Target, an N-acetylmuramoyl-L-alanine amidase family protein from Bacteroidota (possibly a single domain): MNEVKEKDVVLSIALEMLRLNDHLEQPLEIYLTRYSDTFISLSDRTKLAKALKADLFVSLHCNHAKAPDAKGIEVYVSKVTSQFARDAIWMAFELQAAFKERLGFESRGVKFGDFQVLRETNGQHPSVLLELGFLSNLDEHAYLSNNRSSIAIARVILMTIMKY

Starting minibinder: RPYSFDEVAEMLFGHSAEWRKRRGFKTVEDVKKFMETYGFSEEVESGEDDSSSPKVLNRYIKVK

Co-folded model of the target and the binder:
Amino acid sequence: MNEVKEKDVVLSIALEMLRLNDHLEQPLEIYLTRYSDTFISLSDRTKLAKALKADLFVSLHCNHAKAPDAKGIEVYVSKVTSQFARDAIWMAFELQAAFKERLGFESRGVKFGDFQVLRETNGQHPSVLLELGFLSNLDEHAYLSNNRSSIAIARVILMTIMKY
Amino acid sequence: RPYSFDEVAEMLFGHSAEWRKRRGFKTVEDVKKFMETYGFSEEVESGEDDSSSPKVLNRYIKVK
């Protein structure tokens, strides 16, 4: 009915990851750069400082294309080489495999992209940017608008990053 | 592009013996088939900075 916004989809998925994580036998330490739909707080800046020693960085996004039939998952790693490239590439392929095997998403591949967020983090830990389908595609938009889908996607991401 | 298809295959094959055992990979050729299954190619697609996707939703994960 109403068009869902990328920021709301990815925030919902991230929050579901936190909820599912709390129930693990050994929860991960997960820090979000944004916990609400508001401008970053002083508390969030403190949480970001802790994340500077993170073992893994994951950026969550939804894709858009002019062609309405474009669909599927993309995972980007940095074009800039680093000592963490092997682990970032490994995580990107494991994410693609998990989304296809568990949720039936089409894979658009593991790609090298020139994103500022990857450039800024690539020297500190493995970093990936995950495009969770196309909001411009009717079927994927409908799927991403469903709260149950946010839970399913969050579970796939969490289960995959646990293997790192 | 920073790494060729073959270089990525070698990097993945060297990730860990445990991973190779879990996936059933015995040779680098097994890894190459895995890579092809999930859409890796010699051509690099740059992320389109002019896409409408916001880039403000970043997540940090500490595994330890």
């Amino acid at each position: 009915m109403n068009e869902v916004k990328e920021k709301d989809v990815v925030l919902s998925i991230a929050l579901e990851m936190l909820r599912l994580n709390d129930h693990l036998e050994q929860p991960l330490e997960i820090y979000l750069t944004r916990y609400s739909d508001t401008f970053i707080s002083l508390s969030d800046r403190t949480k970001l400082a802790k994340a500077l020693k993170a073992d893994l960085f994951v950026s969550l996004h939804c894709n858009h294309a002019k062609a309405p039939d474009a669909k599927g998952i993309e995972v980007y790693v940095s074009k800039v080489t680093s000592q963490f490239a092997r682990d970032a590439i490994w995580m990107a392929f494991e994410l693609q495999a998990a989304f296809k095997e568990r949720l039936g998403f089409e894979s658009r591949g593991v790609k090298f992209g020139d994103f500022q967020v990857l450039r800024e983090t690539n020297g500190q830990h493995p970093s990936v940017l995950l495009e969770l389908g196309f909001l411009s595609n009717l079927d994927e938009h409908a799927y991403l608008s469903n709260n149950r889908s946010s839970i399913a996607i969050a579970r796939v991401i969490l289960m995959t990053i646990m293997k790192y | 592009r920073p790494y060729s298809f073959d270089e990525v295959a070698e990097m993945l094959f060297g990730h860990s013996a445990e991973w190779r055992k879990r996936r059933g990979f015995k040779t680098v050729e097994d890894v190459k088939k895995f890579m092809e299954t999930y859409g890796f190619s010699e051509e690099v697609e740059s992320g389109e900075d002019d896409s409408s996707s916001p880039k403000v939703l970043n997540r940090y994960i500490k595994v330890k």

The structures and binding effects described here, however plausible, are computed predictions and have not been measured.

## Mutant 1: Ser53→Arg

Ser53→Arg, in a binder loop, is predicted to leave binding unchanged. Serine has no stable contact with the target, whereas arginine reaches target Glu131 and forms a salt bridge. The cost of desolvating and ordering a long charged side chain may cancel that attraction. The starting sequence remains the working design, against which mutants are compared.

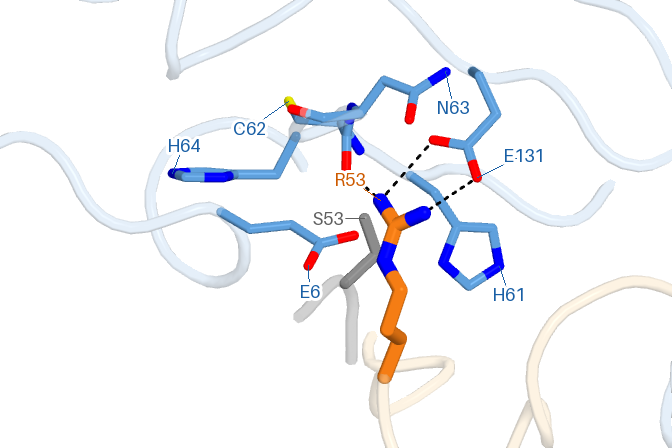
Ser53→Arg near target His61, His64 and Glu131, with the old side chain gray, the new one orange and target residues blue. In every panel, a dashed line is a polar contact in that particular model; some don't hold up in repeat predictions, and the text doesn't count them.

## Mutant 2: Pro54→Asn

Pro54→Asn, in the same loop, is predicted to be harmless. Proline only grazes target Glu6, and asparagine finds no lasting partner, so the rigid ring appears dispensable. With nothing gained, the working design keeps proline.

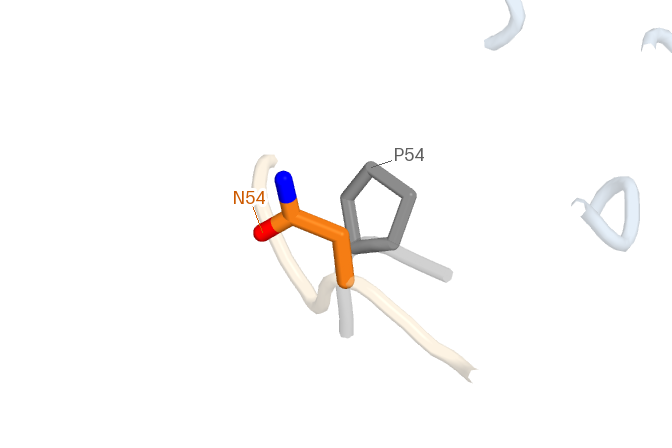
Pro54→Asn, with the old binder superposed on the new pose and no target residue near enough to draw.

## Mutant 3: Lys64→Glu

Reversing the charge of the binder's last residue with Lys64→Glu brings no predicted gain or loss. Lysine rests against target Asp55 and hydrogen-bonds to it through the backbone, while glutamate makes no persistent contact. These terminal interactions seem to contribute little, and the mutation is not kept.

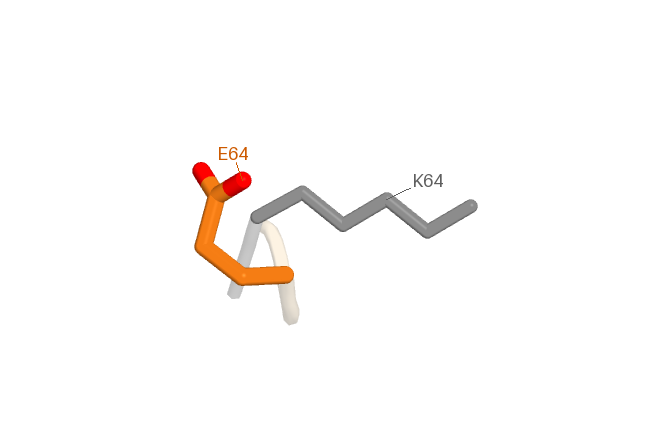
Lys64→Glu, with the old binder overlaid on the new pose and no target residue in drawing range.

## Mutant 4: Leu57→Phe

Leu57→Phe, in the binder's second strand, is predicted to be neutral. The side chain exchanges contacts with target Val10 and Arg34 for contact with Lys7, while the backbone stays hydrogen-bonded to target Leu60. That pairing may matter more than the side chain's exact fit. Leucine stays.

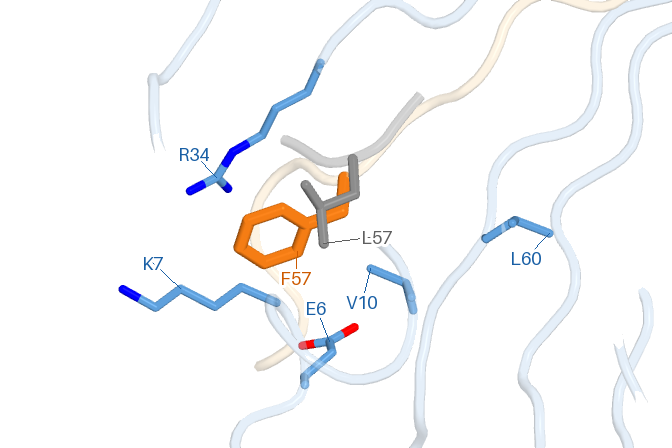
Leu57→Phe among target Lys7, Val10, Arg34 and Leu60.

## Mutant 5: Lys62→Ile

At the end of that strand, Lys62→Ile has no appreciable predicted effect. Lysine lies against target Glu29 and pairs with its backbone. Isoleucine pairs with target Tyr31 instead and settles among Leu48, Ala49, Ala54 and Phe57. This suggests a shift in strand register that trades one arrangement for a comparable one. The mutation is set aside.

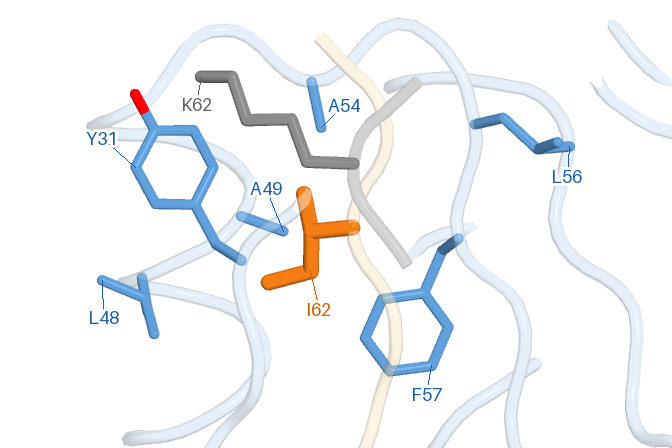
Lys62→Ile beside target Tyr31, Leu48, Ala54 and Phe57, with the old binder superposed on the new pose.

## Mutant 6: Val8→Phe

Val8→Phe, in the binder's first helix, is predicted to impair binding. Phenylalanine preserves valine's contact with target Ile89 and also reaches Phe112. Elsewhere, binder Tyr38 and Gly39 gain backbone hydrogen bonds, but binder Pro2 loses touch with target Lys79. The larger ring may disturb the surrounding fit enough to outweigh the added contacts. Valine is retained.

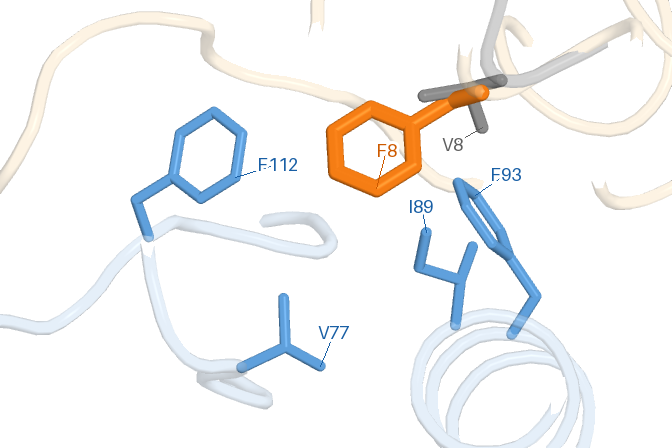
Val8→Phe facing target Val77, Ile89, Phe93 and Phe112.

## Mutant 7: Ser51→Ala

The loop mutation Ser51→Ala gives a predicted gain and enters the working design. Neither residue contacts the target consistently. Binder Gly39 gains a backbone hydrogen bond with target Val110, and binder Met11 loses contact with target Ile89. The same hydrogen bond appears in mutants 3 and 6 without a predicted benefit, so the contacts do not explain this result.

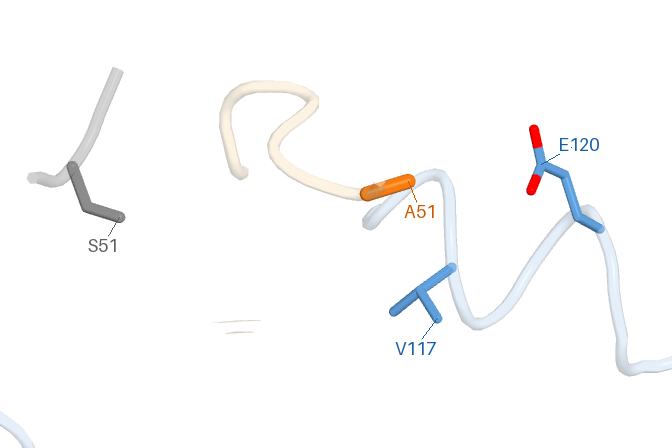
Ser51→Ala near target Val117 and Glu120, with the old binder overlaid on the new pose.

## Mutant 8: Arg59→Ile

Arg59→Ile, midway along the binder's second strand, is predicted to improve binding. In the working design, arginine offers only a backbone hydrogen bond with target Val58. Isoleucine keeps it and nestles against target Met17, Leu32, Val58 and Leu60. A nonpolar, β-branched residue favors strand geometry and probably suits this hydrophobic patch better than a charge that is costly to bury.

Neighboring contacts also adjust: binder Leu57 reaches target Leu11 and the backbone of binder Pro54 bonds to target Arg34, while binder Val56 and Tyr60 lose contact with target His61 and Thr33, respectively. The mutation is carried forward with Ser51→Ala.

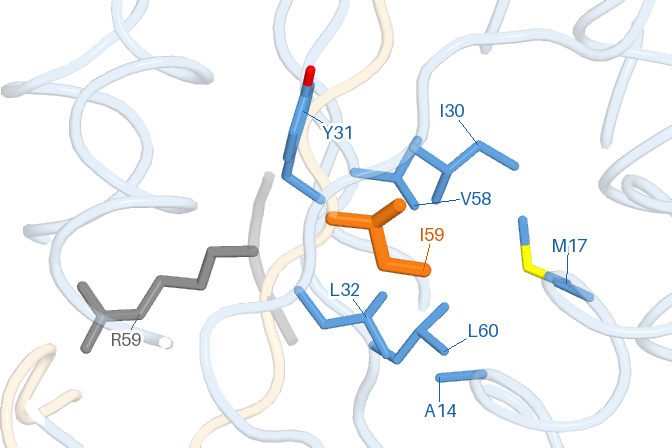
Arg59→Ile among target Met17, Leu32, Val58 and Leu60.

## Mutant 9: Ser46→Thr

Predicted binding is unaffected by Ser46→Thr, in the binder's first strand. Either residue merely brushes target Asp114 and Phe115, so the added methyl group apparently finds little to cover. Serine stays.

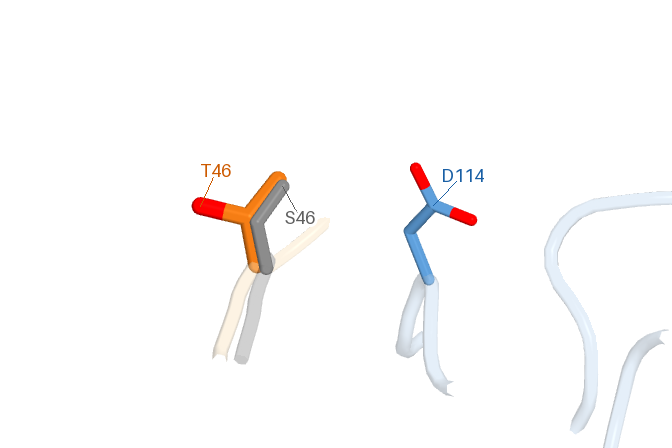
Ser46→Thr beside target Asp114.

## Mutant 10: Thr37→Asp

Thr37→Asp, in the binder's third helix, is predicted to be neither helpful nor harmful. Aspartate could in principle pair with target Lys100, but like threonine it makes only glancing contact, and no salt bridge forms. The mutation is not adopted.

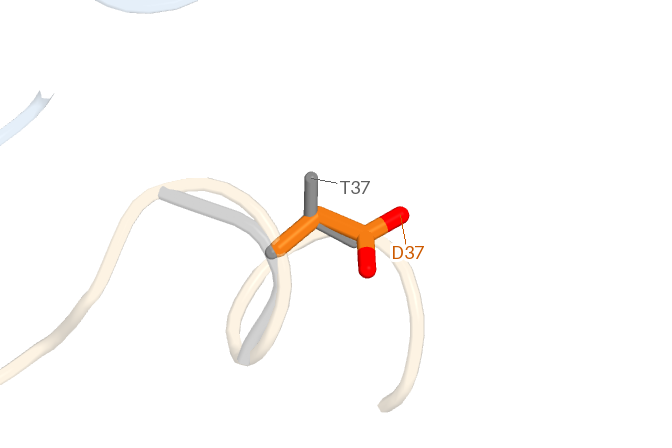
Thr37→Asp, with no target residue close enough to be shown.

## Mutant 11: His15→Phe

His15→Phe, in the binder's first helix, leaves predicted binding about the same. Histidine leans on target Trp90, and phenylalanine extends the contact to Arg86, Asp87 and Tyr164. Either ring may already supply the useful interaction with the tryptophan, leaving the wider footprint little to add. Histidine is retained.

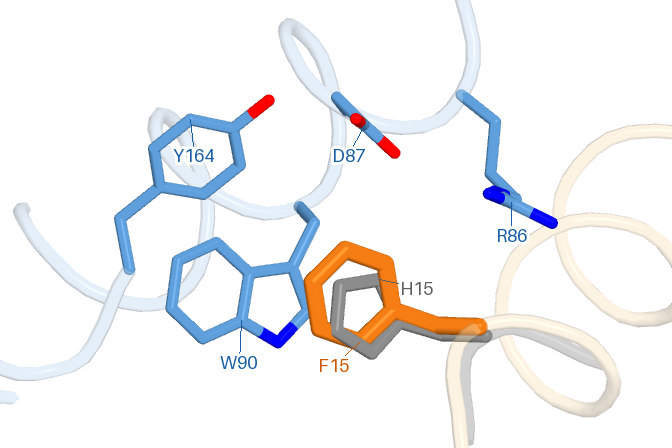
His15→Phe against target Arg86, Asp87, Trp90 and Tyr164.

## Mutant 12: Met35→Trp

Met35→Trp, in the binder's third helix, causes a large predicted loss. Both side chains touch target Phe93, but with tryptophan present, binder Tyr38 no longer does. Binder Lys64 also slips off target Glu29. Flexible methionine can mold itself to an aromatic ring, whereas the rigid, bulky indole probably crowds the cluster around it. The working design keeps methionine.

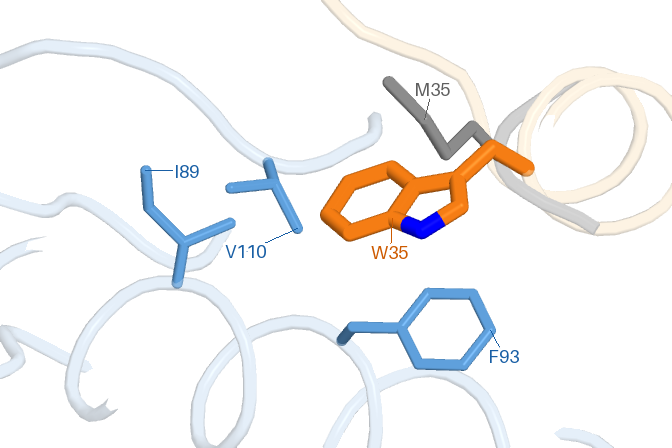
Met35→Trp next to target Ile89, Phe93 and Val110.

## Mutant 13: Glu45→Lys

The charge reversal Glu45→Lys, in the binder's first strand, is predicted to be harmless. Glutamate forms a salt bridge with target Lys111 and a hydrogen bond to Tyr76, but sits near the like-charged Glu74. Lysine gives up these attractions and the repulsion, lying against target Tyr76 and Phe115. The effects may cancel, and backbone pairing with target Phe112 and Asp114 survives. Glutamate stays.

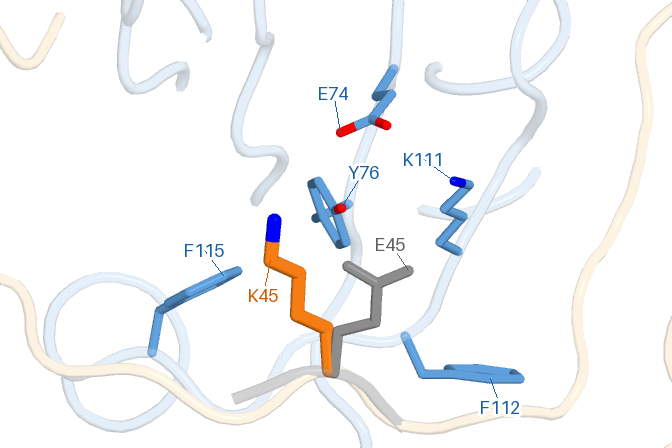
Glu45→Lys among target Glu74, Tyr76, Lys111, Phe112 and Phe115.

## Mutant 14: Leu57→Thr

Leu57→Thr, in the second strand, produces no predicted change and is not kept. Leucine touches target Val10, Leu11, Ala14 and Arg34. The smaller threonine still meets Val10 and hydrogen-bonds to Arg34, perhaps offsetting the lost nonpolar contact. As with phenylalanine here, the backbone bond to target Leu60 persists.

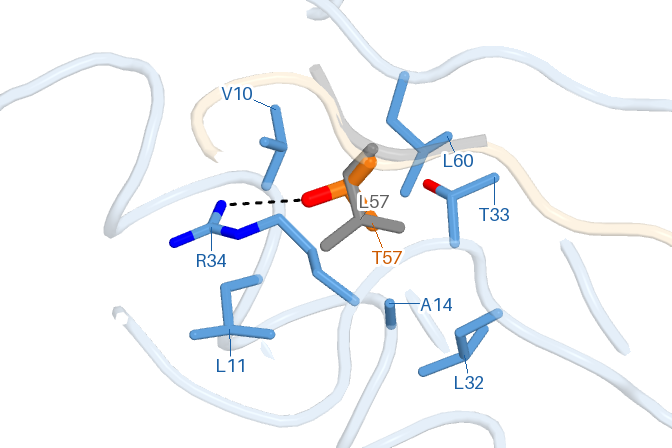
Leu57→Thr near target Val10, Leu11, Ala14, Arg34 and Leu60.

## Mutant 15: Val56→Met

Just before that strand, Val56→Met is predicted to be neutral. Valine's backbone hydrogen-bonds to target Thr33 and Arg34. Methionine loses the Thr33 bond but reaches target His61, in what looks like an even exchange. Valine remains.

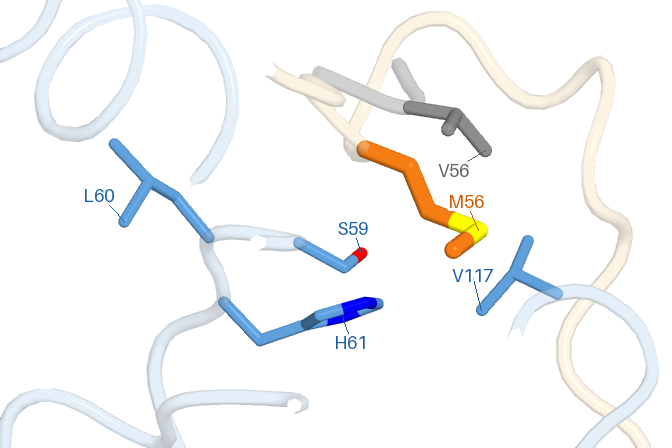
Val56→Met beside target Ser59, Leu60, His61 and Val117.

## Mutant 16: Asp49→Val

Asp49→Val, in the loop between the binder's strands, yields neither a predicted gain nor a loss. Aspartate touches target Phe115 and Gln116 and hydrogen-bonds to the backbone of Gln116 and Val117. Valine instead sits against target His61, Phe115, Val117 and Leu129. Nonpolar contact seems to substitute for the polar bonds without surpassing them, and aspartate is kept.

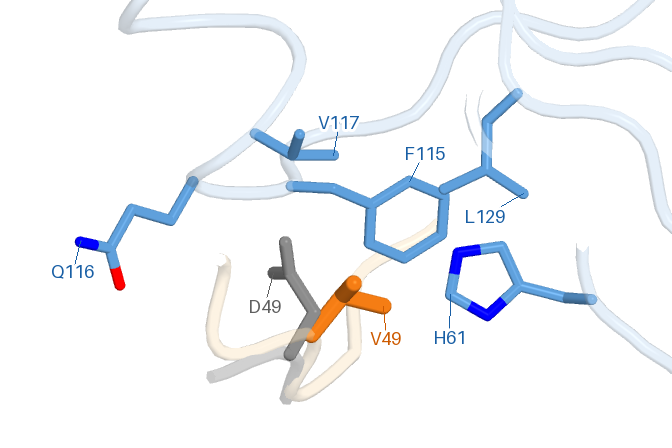
Asp49→Val among target His61, Phe115, Gln116, Val117 and Leu129.

## Mutant 17: Lys55→Gln

Lys55→Gln, in the same loop, is predicted to make no difference. Both residues lie along target Lys7 and bond to target Arg34 through the backbone. The positive charge thus seems to cost little despite these basic neighbors, and lysine stays.

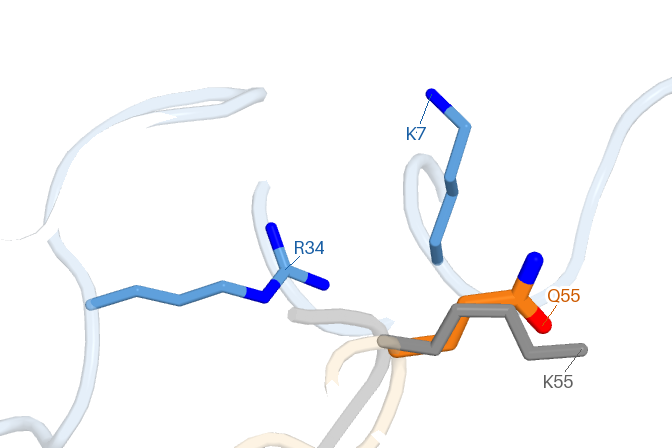
Lys55→Gln beside target Lys7 and Arg34.

## Mutant 18: Val63→Lys

Near the binder's C terminus, Val63→Lys is predicted to be harmless. Valine rests on target Asp55, and lysine retains only the backbone bond to it. Lysine also reaches target Leu28 and Tyr164 and hydrogen-bonds to the backbone of Met162 and Tyr164, while binder Tyr38 loses contact with target Ser107. Interactions between chain ends may be too mobile to add much. The mutation is not adopted.

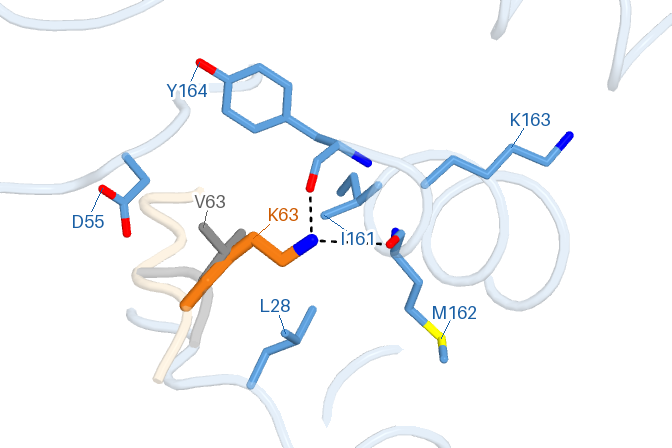
Val63→Lys near target Leu28, Asp55, Met162 and Tyr164.

## Final design

The best design carries Ser51→Ala and Arg59→Ile, which together give a large predicted gain over the start, and its interface is modelled with confidence.

Final sequence: RPYSFDEVAEMLFGHSAEWRKRRGFKTVEDVKKFMETYGFSEEVESGEDDASSPKVLNIYIKVK

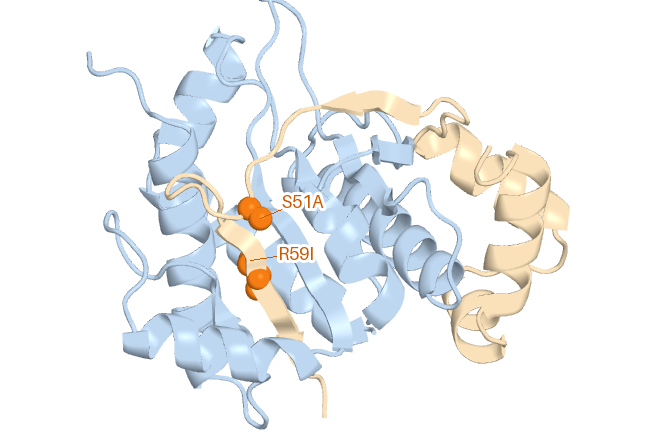
The final complex, with the target pale blue, the binder pale orange and the changed side chains, Ala51 and Ile59, as orange spheres.

## What the target wants from a binder

The predictions favor a binder strand, residues 57–62, whose backbone pairs with target segments Glu29–Thr33 and Asp55–Leu60. Its clearest side-chain preference is at position 59, where a branched hydrophobic residue fits target Met17, Leu32, Val58 and Leu60. Binder position 57 accepts leucine, phenylalanine or threonine with the pairing intact. At loop position 51, alanine is favored over serine for reasons that remain unclear.

The modelled interface also rests on binder Val8, Leu12, Trp19, Phe34, Met35, Tyr38 and Phe40, which cover target Ile89, Trp90 and Phe93, flanked by salt bridges from binder Arg22 and Arg23 to target glutamates. Of these positions, only 8 and 35 are probed. The predictions favor compact valine at 8 and flexible methionine at 35, and argue against larger aromatics at either, especially tryptophan at 35.

Charge changes at binder positions 37, 45, 53, 55, 63 and 64 bring no predicted benefit, nor do wider contacts at 15. Overall, the predictions favor preserving backbone pairing and matching hydrophobic patches with side chains of suitable size over simply adding contacts.